An aspartate lying on a strand, with phenylalanine, valine and leucine side chains nearby, is the most distinctive residue of this site on the endoribonuclease YbeY from a Rhodospirillaceae bacterium. The binder is a 66-residue miniprotein with two helices. All structures and binding effects here are computed rather than measured, and they may be mistaken.

Target sequence: MTGPDIAFDVAPGGWRPDDGDAEALCRAAVRAVDRALPGLDLAGWELGIALTDDPGIRALNRDHRGVDRPTDVLSFPLDRPEPDRPAPGGLPGGIPGSLPVGLLGDIVLSGETLRRDAGRLGRAPADHLTHLVVHGMLHLLGYDHEALPDAARMEGLEIAILAGLGVANPYAGPQMAESSLQPLETENA

Starting binder, the first lead: SKRKRLYDELTEDFRKIRDDTIKELNEMKKNGASEEALQEKIDAYKKAFKIYLAQKAELLIGKKDF

This is the structural model for those sequences.
């Protein structure tokens, strides 16, 4: 099986089901990242994705980054897969429903912020969710956008991955100034 | 940063359980432990993983009970 195992959680009010099947969208985005990066194999790794509301993510943003306001997405990296190293939790011999071979970390999103931002940007909430999950995945894998050349490389990967998912280039139009998609301080997380 | 510290502590507690379980399973296999004994240890670890996931979800989605 390709891609990590995802522990998916939605707080009350964290997503509007009429906007799409959030779990299916997140799984597709995560698998697209895994397929797009050469030498990466995330089978058996564990990933958490949580959709919460503005108060929930504000508390996390304050506690984790020192910023007391909501944001669209936060990434909490844990283990980093490396091509030539055994996964830290690997066991010999497969067992159905086996133990995680590593913990990628968690991606936490505010469904309220992402829905508002999607509306302001003229995007479907499903497409915006897909973009934020791709972005969060790249952060968990060690990509950053602190300097402008790193930002351009990360955006290029996002654009390519999203095109394969049928999502239009999100960087071709207006941007949200306070979004996690803009270059920011990653050490504050 | 109470939530951040709790998240880190929870993660480290689980990582220790993982590392200890893997070490013990390898020793049990070397010593010829039965498949039933190995499965019992694996089941205990799966239970610990489910608890870890539940506790982590409580921290991340803004639940009030830590």
């Amino acid at each position: 099986m390709t891609g990590p195992d995802i522990a998916f959680d939605v707080a009350p009010g964290g997503w509007r089901p009429d906007d799409g099947d959030a779990e299916a969208l997140c799984r597709a985005a995560v698998r697209a990242v895994d397929r797009a990066l050469p030498g990466l194999d995330l089978a058996g790794w564990e990933l958490g994705i949580a959709l919460t509301d503005d108060p929930g993510i504000r508390a996390l943003n304050r506690d984790h980054r020192g910023v007391d306001r909501p944001t669209d997405v936060l990434s909490f990296p844990l283990d980093r897969p490396e091509p030539d190293r055994p996964a830290p939790g690997g066991l010999p011999g497969g067992i159905p429903g086996s133990l995680p071979v590593g913990l990628l970390g968690d991606i936490v999103l505010s469904g309220e912020t992402l829905r508002r931002d999607a509306g302001r940007l003229g995007r479907a909430p499903a497409d915006h969710l897909t973009h934020l999950v791709v972005h969060g995945m790249l952060h968990l894998l060690g990509y950053d956008h602190e300097a402008l050349p790193d930002a351009a490389r990360m955006e290029g990967l996002e654009i390519a991955i999203l095109a394969g998912l049928g999502v239009a280039n999100p960087y071709a139009g207006p941007q949200m100034a306070e979004s996690s998609l803009q270059p920011l301080e990653t050490e504050n997380a | 940063s109470k939530r951040k510290r709790l998240y880190d502590e929870l993660t480290e507690d689980f990582r220790k359980i993982r590392d200890d379980t893997i070490k013990e399973l390898n020793e049990m296999k070397k010593n010829g432990a039965s498949e039933e004994a190995l499965q019992e240890k694996i089941d205990a670890y799966k239970k610990a993983f489910k608890i870890y996931l539940a506790q982590k979800a409580e921290l991340l989605i803004g639940k009030k009970d830590f």

Every replacement is in the binder, and each mutant is built from and compared with the current lead, the best design so far.

Q: On the binder's first helix, R18 forms a salt bridge with target D79. What does R18K do?

A: Predicted affinity is much lower. K18 hydrogen-bonds to the backbone of target V101 but loses the salt bridge. The charge is unchanged, so arginine's longer reach and forked tip probably matter.

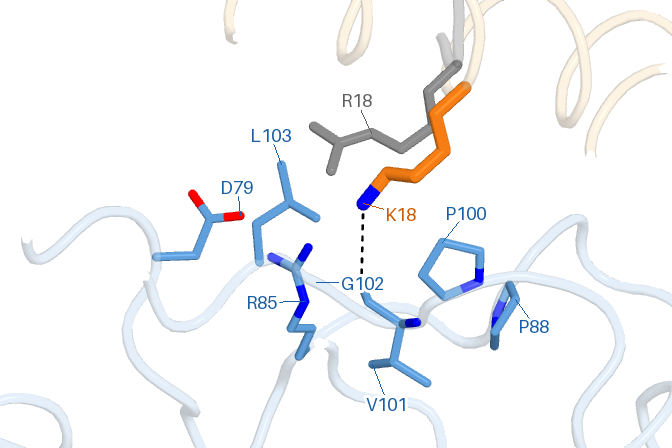
R18K near target D79 and V101, with the old side chain gray, the new one orange and target residues blue. Only one of the repeated predictions is pictured each time, with dashes for its possible hydrogen bonds; the text goes by what most predictions agree on, which may be fewer bonds.

Q: Y7, also on the first helix, packs against target F76 and L78 and hydrogen-bonds to D106, the strand aspartate. How does Y7R/R18P fare, changing both this residue and the partner of target D79?

A: It is far less likely to bind, by the model, which finds no reliable placement. Losing the aromatic ring could be costly, as could a proline that removes the salt bridge and strains the helix.

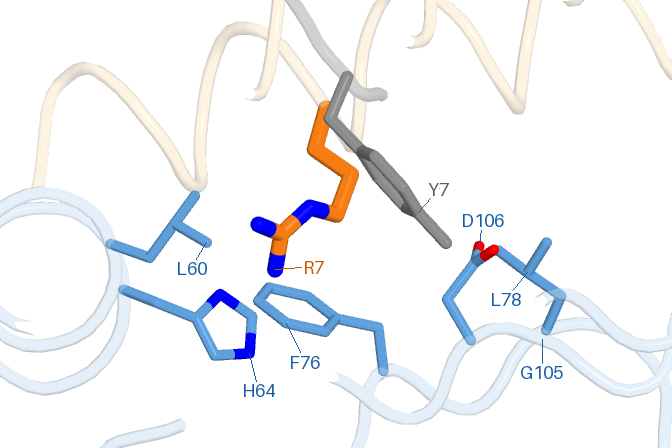
Y7R overlaid on the lead's pose, near target F76, L78 and D106.

Q: On the second helix, F49 rests against target E46 and P100, while binder L60 meets the target's own L60, D106 and V108. What follows from F49V/L60N?

A: The modelled interface deteriorates sharply, leaving no trustworthy binding arrangement. Valine may be too short, or asparagine too polar for its greasy surroundings; the two effects cannot be separated.

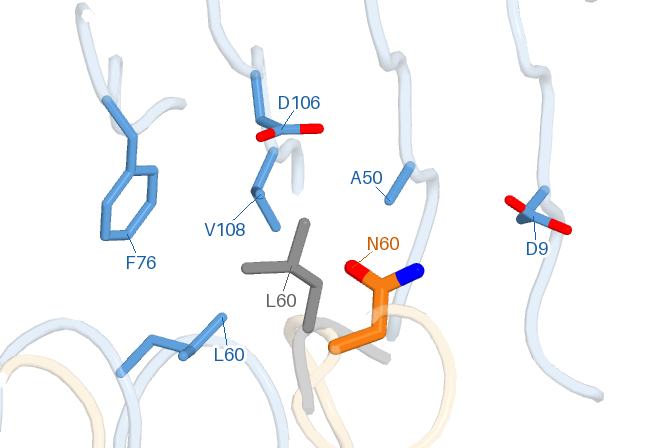
L60N overlaid on the lead's pose, near target L60, F76, D106 and V108.

Q: I61, at the end of the second helix, lies against target D9 and A11. What about I61N?

A: This mutant is expected to be a much weaker binder, and the model cannot place it with confidence. Despite the nearby aspartate, the spot seems to need nonpolar packing that a small amide cannot supply.

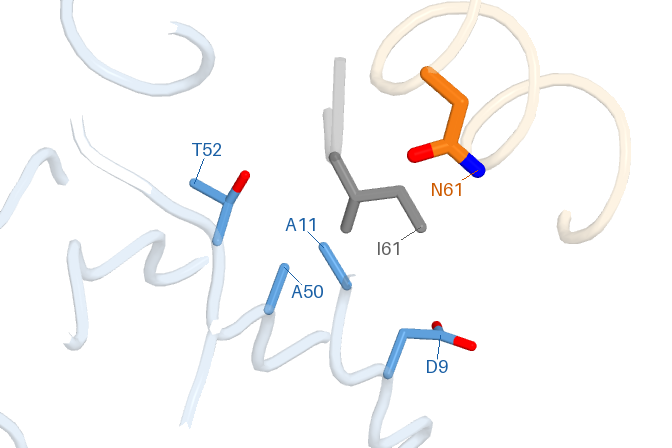
I61N overlaid on the lead's pose, near target D9 and A11.

Q: On the second helix, A37 has no lasting contact and L53 touches target A7 and E46. How does A37D/L53K compare?

A: Predicted affinity is about the same, so the lead stays. D37 remains free and K53 only grazes A7 and E46. Elsewhere, binder Y7 and Y52 lose their packing on target L78 and L103, respectively. Leucine appears dispensable at 53.

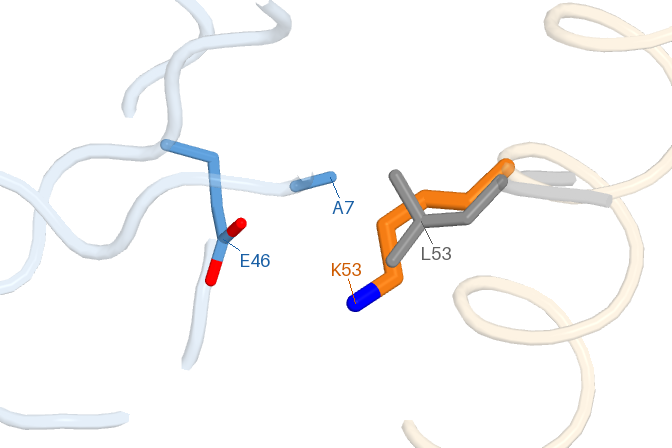
L53K beside target A7 and E46.

Q: F49Y adds a hydroxyl to the ring that sits against target E46 and P100. What is the effect?

A: It is predicted to boost binding, and the mutant becomes the current lead. Y49 keeps both contacts and hydrogen-bonds to target D5. The gain probably comes from adding a polar link without sacrificing ring packing.

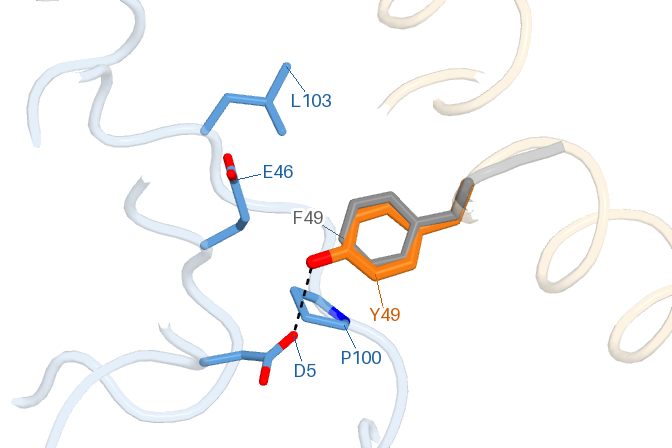
F49Y among target D5, E46 and P100.

Q: K63, in the binder's tail, only brushes target D53. Does K63H change anything?

A: The modelled interface is about as good as before, and the replacement is not kept. H63 hydrogen-bonds to D53, but a bond from a possibly mobile tail may be worth little.

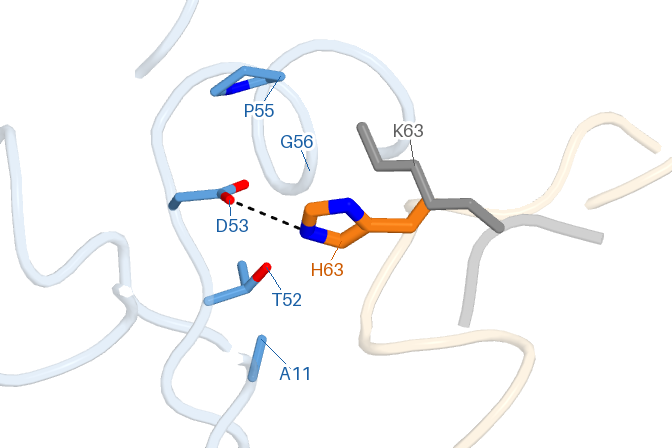
K63H near target D53, P55 and G56.

Q: L53 contacts target A7 and E46, and I61 contacts target D9 and A11. What happens with L53K/I61L?

A: The modelled interface improves, and both replacements join the current lead. K53 packs on A7, while L61 keeps the old contacts and adds a backbone hydrogen bond to target T52. Binder Y7, A57 and L60 also gain packing on target H64, D9 and F76, respectively. Leucine may seat the helix end better, since L53K made little difference in its earlier pairing, but I61L is not tested alone.

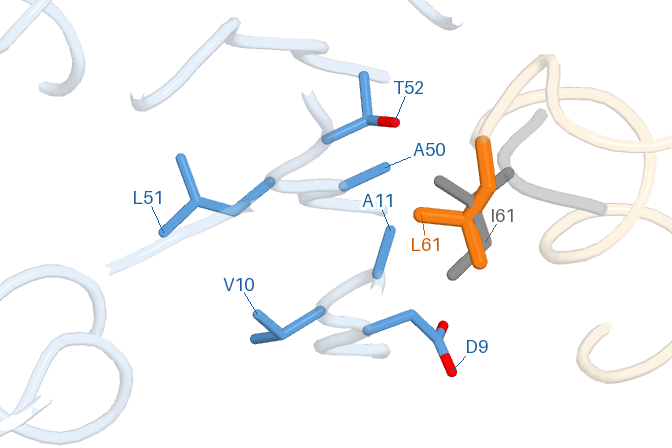
I61L beside target D9, A11 and T52.

Q: In this lead, K63 packs against target D53 and forms a salt bridge with it. How does K63H fare now?

A: Predicted binding again hardly moves, and lysine stays. H63 keeps the packing and trades the salt bridge for a hydrogen bond, apparently an even exchange.

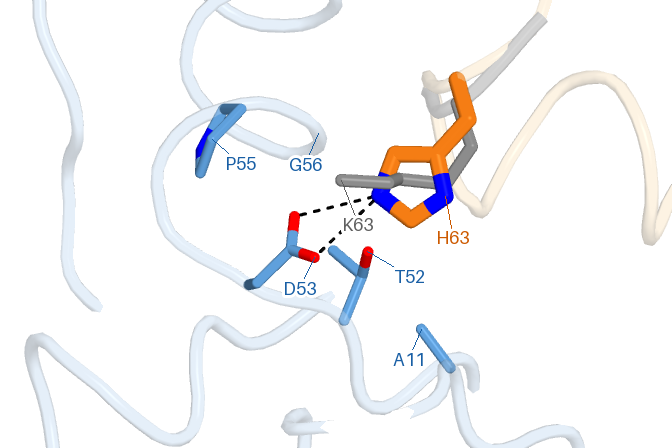
K63H with target T52, D53 and P55.

Q: K29, on the first helix, has no regular partner. On the second, A57 touches target D9, and L61 meets target D9, A11 and T52. What does K29F/A57R/L61Y do?

A: It is predicted to diminish binding greatly. F29 reaches target P92, R57 pairs with D9, and Y61 shifts to target A50 and V108 while hydrogen-bonding to D106. Binder Y7 loses its own bond to D106 and its packing on target F76. The larger residues may crowd the site and displace a more valuable interaction.

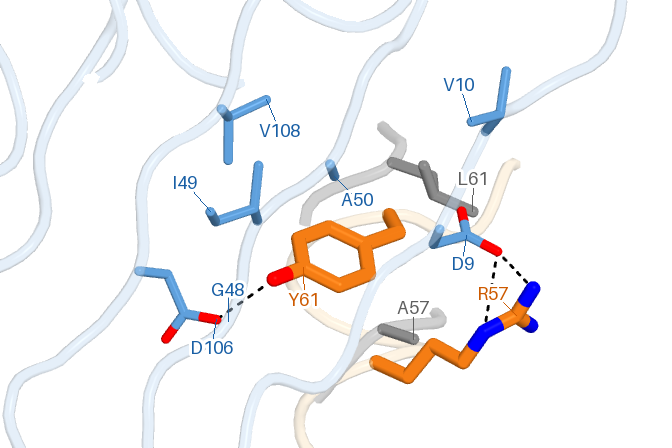
L61Y and A57R near target D9, A50, D106 and V108.

Q: K4, early in the first helix, lies against target H64, and G62 in the tail skims target P55, G56 and A59. What comes of K4H/G62Y?

A: The mutant is expected to be a weaker binder. H4 moves to target D63 and Y62 packs on A59, while binder R3 loses a salt bridge to D63 and Y7 leaves H64. Disturbed contacts with this target helix may be responsible, though neither replacement is isolated.

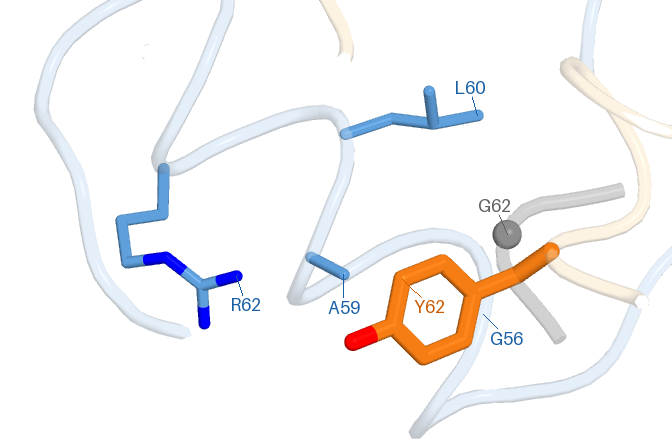
G62Y near target G56 and A59.

Q: Along the second helix, K46 touches target L99, Y49 engages target D5, E46 and P100, and L60 packs against target F76, D106 and V108. How does K46E/Y49S/L60A turn out?

A: Predicted affinity is far lower. The binder shifts, its E46 and S49 have no stable contacts, and A60 makes only a backbone hydrogen bond to target T52. Shrinking the side chains probably strips away packing that holds this helix in place.

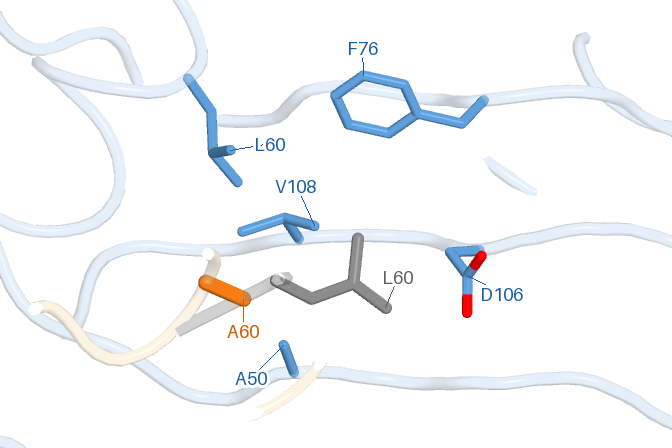
L60A near target F76, D106 and V108.

Q: I22, on the first helix, meets target G89, L91 and V101. Binder L60 sits against target F76, D106 and V108, and K63 pairs with target D53. What about I22H/L60Y/K63N?

A: By the model, it is much less likely to bind. H22 hydrogen-bonds to the backbone of target G90, Y60 packs more widely and bonds to D106, and N63 lets go of D53. Binder R18 also loses its hold on V101. Tyrosine may be too bulky at 60, but the contacts do not identify a single cause.

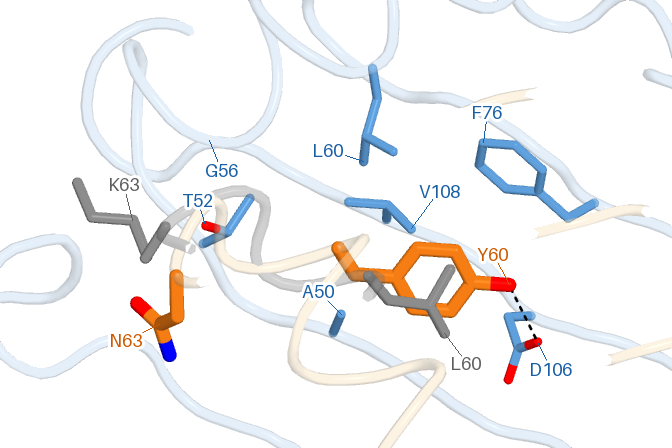
L60Y and K63N, with target A50, F76, D106 and V108.

Q: S1, at the binder's tip, hydrogen-bonds to the backbone of target D63. I42, on the second helix, touches target I95 and P96, and L61 meets target D9, A11 and T52. What does S1D/I42R/L61M give?

A: Predicted affinity is essentially level, and the lead is unchanged. D1 scarcely reaches D63, R42 bonds to the backbone of target P92 and G93, and M61 extends its packing to target V10 and A50. Methionine seems tolerated, although gains and losses may cancel.

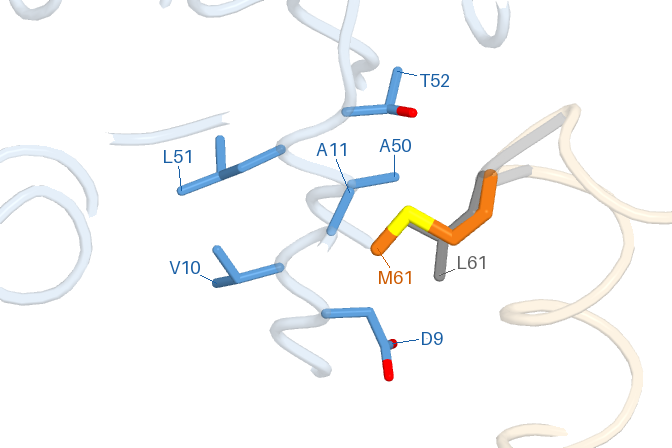
L61M among target D9, V10, A11, A50 and T52.

Q: On the first helix, R3 touches target L60 and forms a salt bridge with target D63, close to the target's positive R62. N26 has no consistent contact, and K63 pairs with target D53. How does R3Y/N26K/K63H compare?

A: It is more likely to bind, by the model, and becomes the current lead. Y3 packs on target A59, L60 and D63, with a backbone hydrogen bond to D63. K26 reaches the target's glycine-rich loop, bonding to the G89 backbone and touching P92. H63 bonds to D53 and packs on target P55 and G56. Since K63H alone was neutral, relief of charge repulsion at 3 or the new loop contact at 26 is the likelier source.

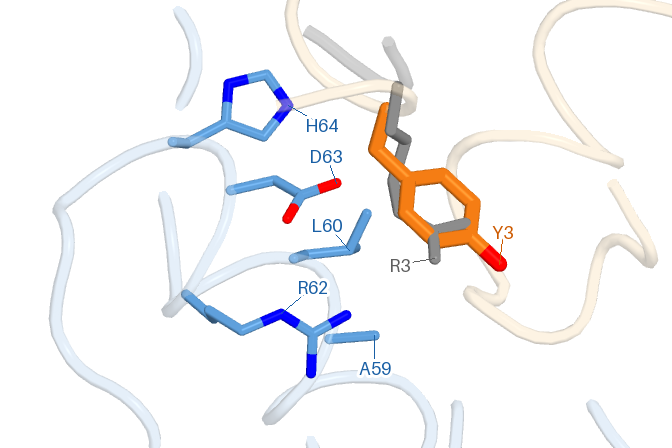
R3Y beside target A59, L60, R62 and D63.

This mutant is the best overall. It carries R3Y/N26K/F49Y/L53K/I61L/K63H and is expected to be a much stronger binder than the start, with a confidently modelled interface in which K53 now pairs with target D5.

Final binder: SKYKRLYDELTEDFRKIRDDTIKELKEMKKNGASEEALQEKIDAYKKAYKIYKAQKAELLLGHKDF

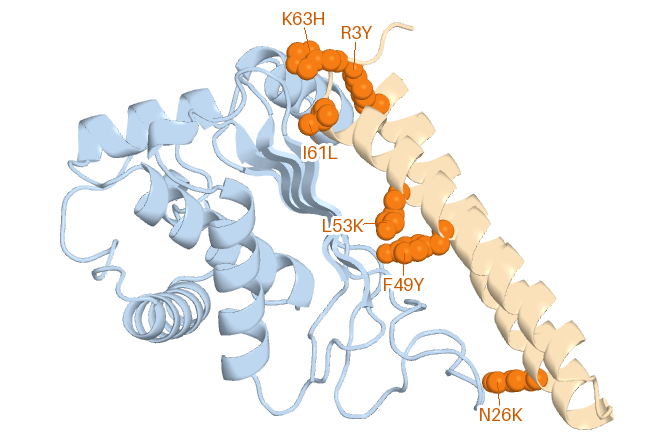
The final complex, with the target pale blue, the binder pale orange and side chains that differ from the start as orange spheres.

For this target, the predictions favor arginine at binder position 18 to reach target D79, tyrosine at 49 to pack on target P100 and bond to D5, and a medium-sized nonpolar residue such as leucine at 61, against target D9 and A11. They also favor keeping binder Y7 and L60 around target F76 and D106, and adding Y3 and K26, though that evidence comes from combined replacements. Positions 53 and 63 look more forgiving.

The modelling argues against lysine at 18 and asparagine at 61. Less directly, it disfavors shrinking 49, making 60 small or polar, and placing bulky rings at 60 through 62, where new contacts come with the loss of existing ones.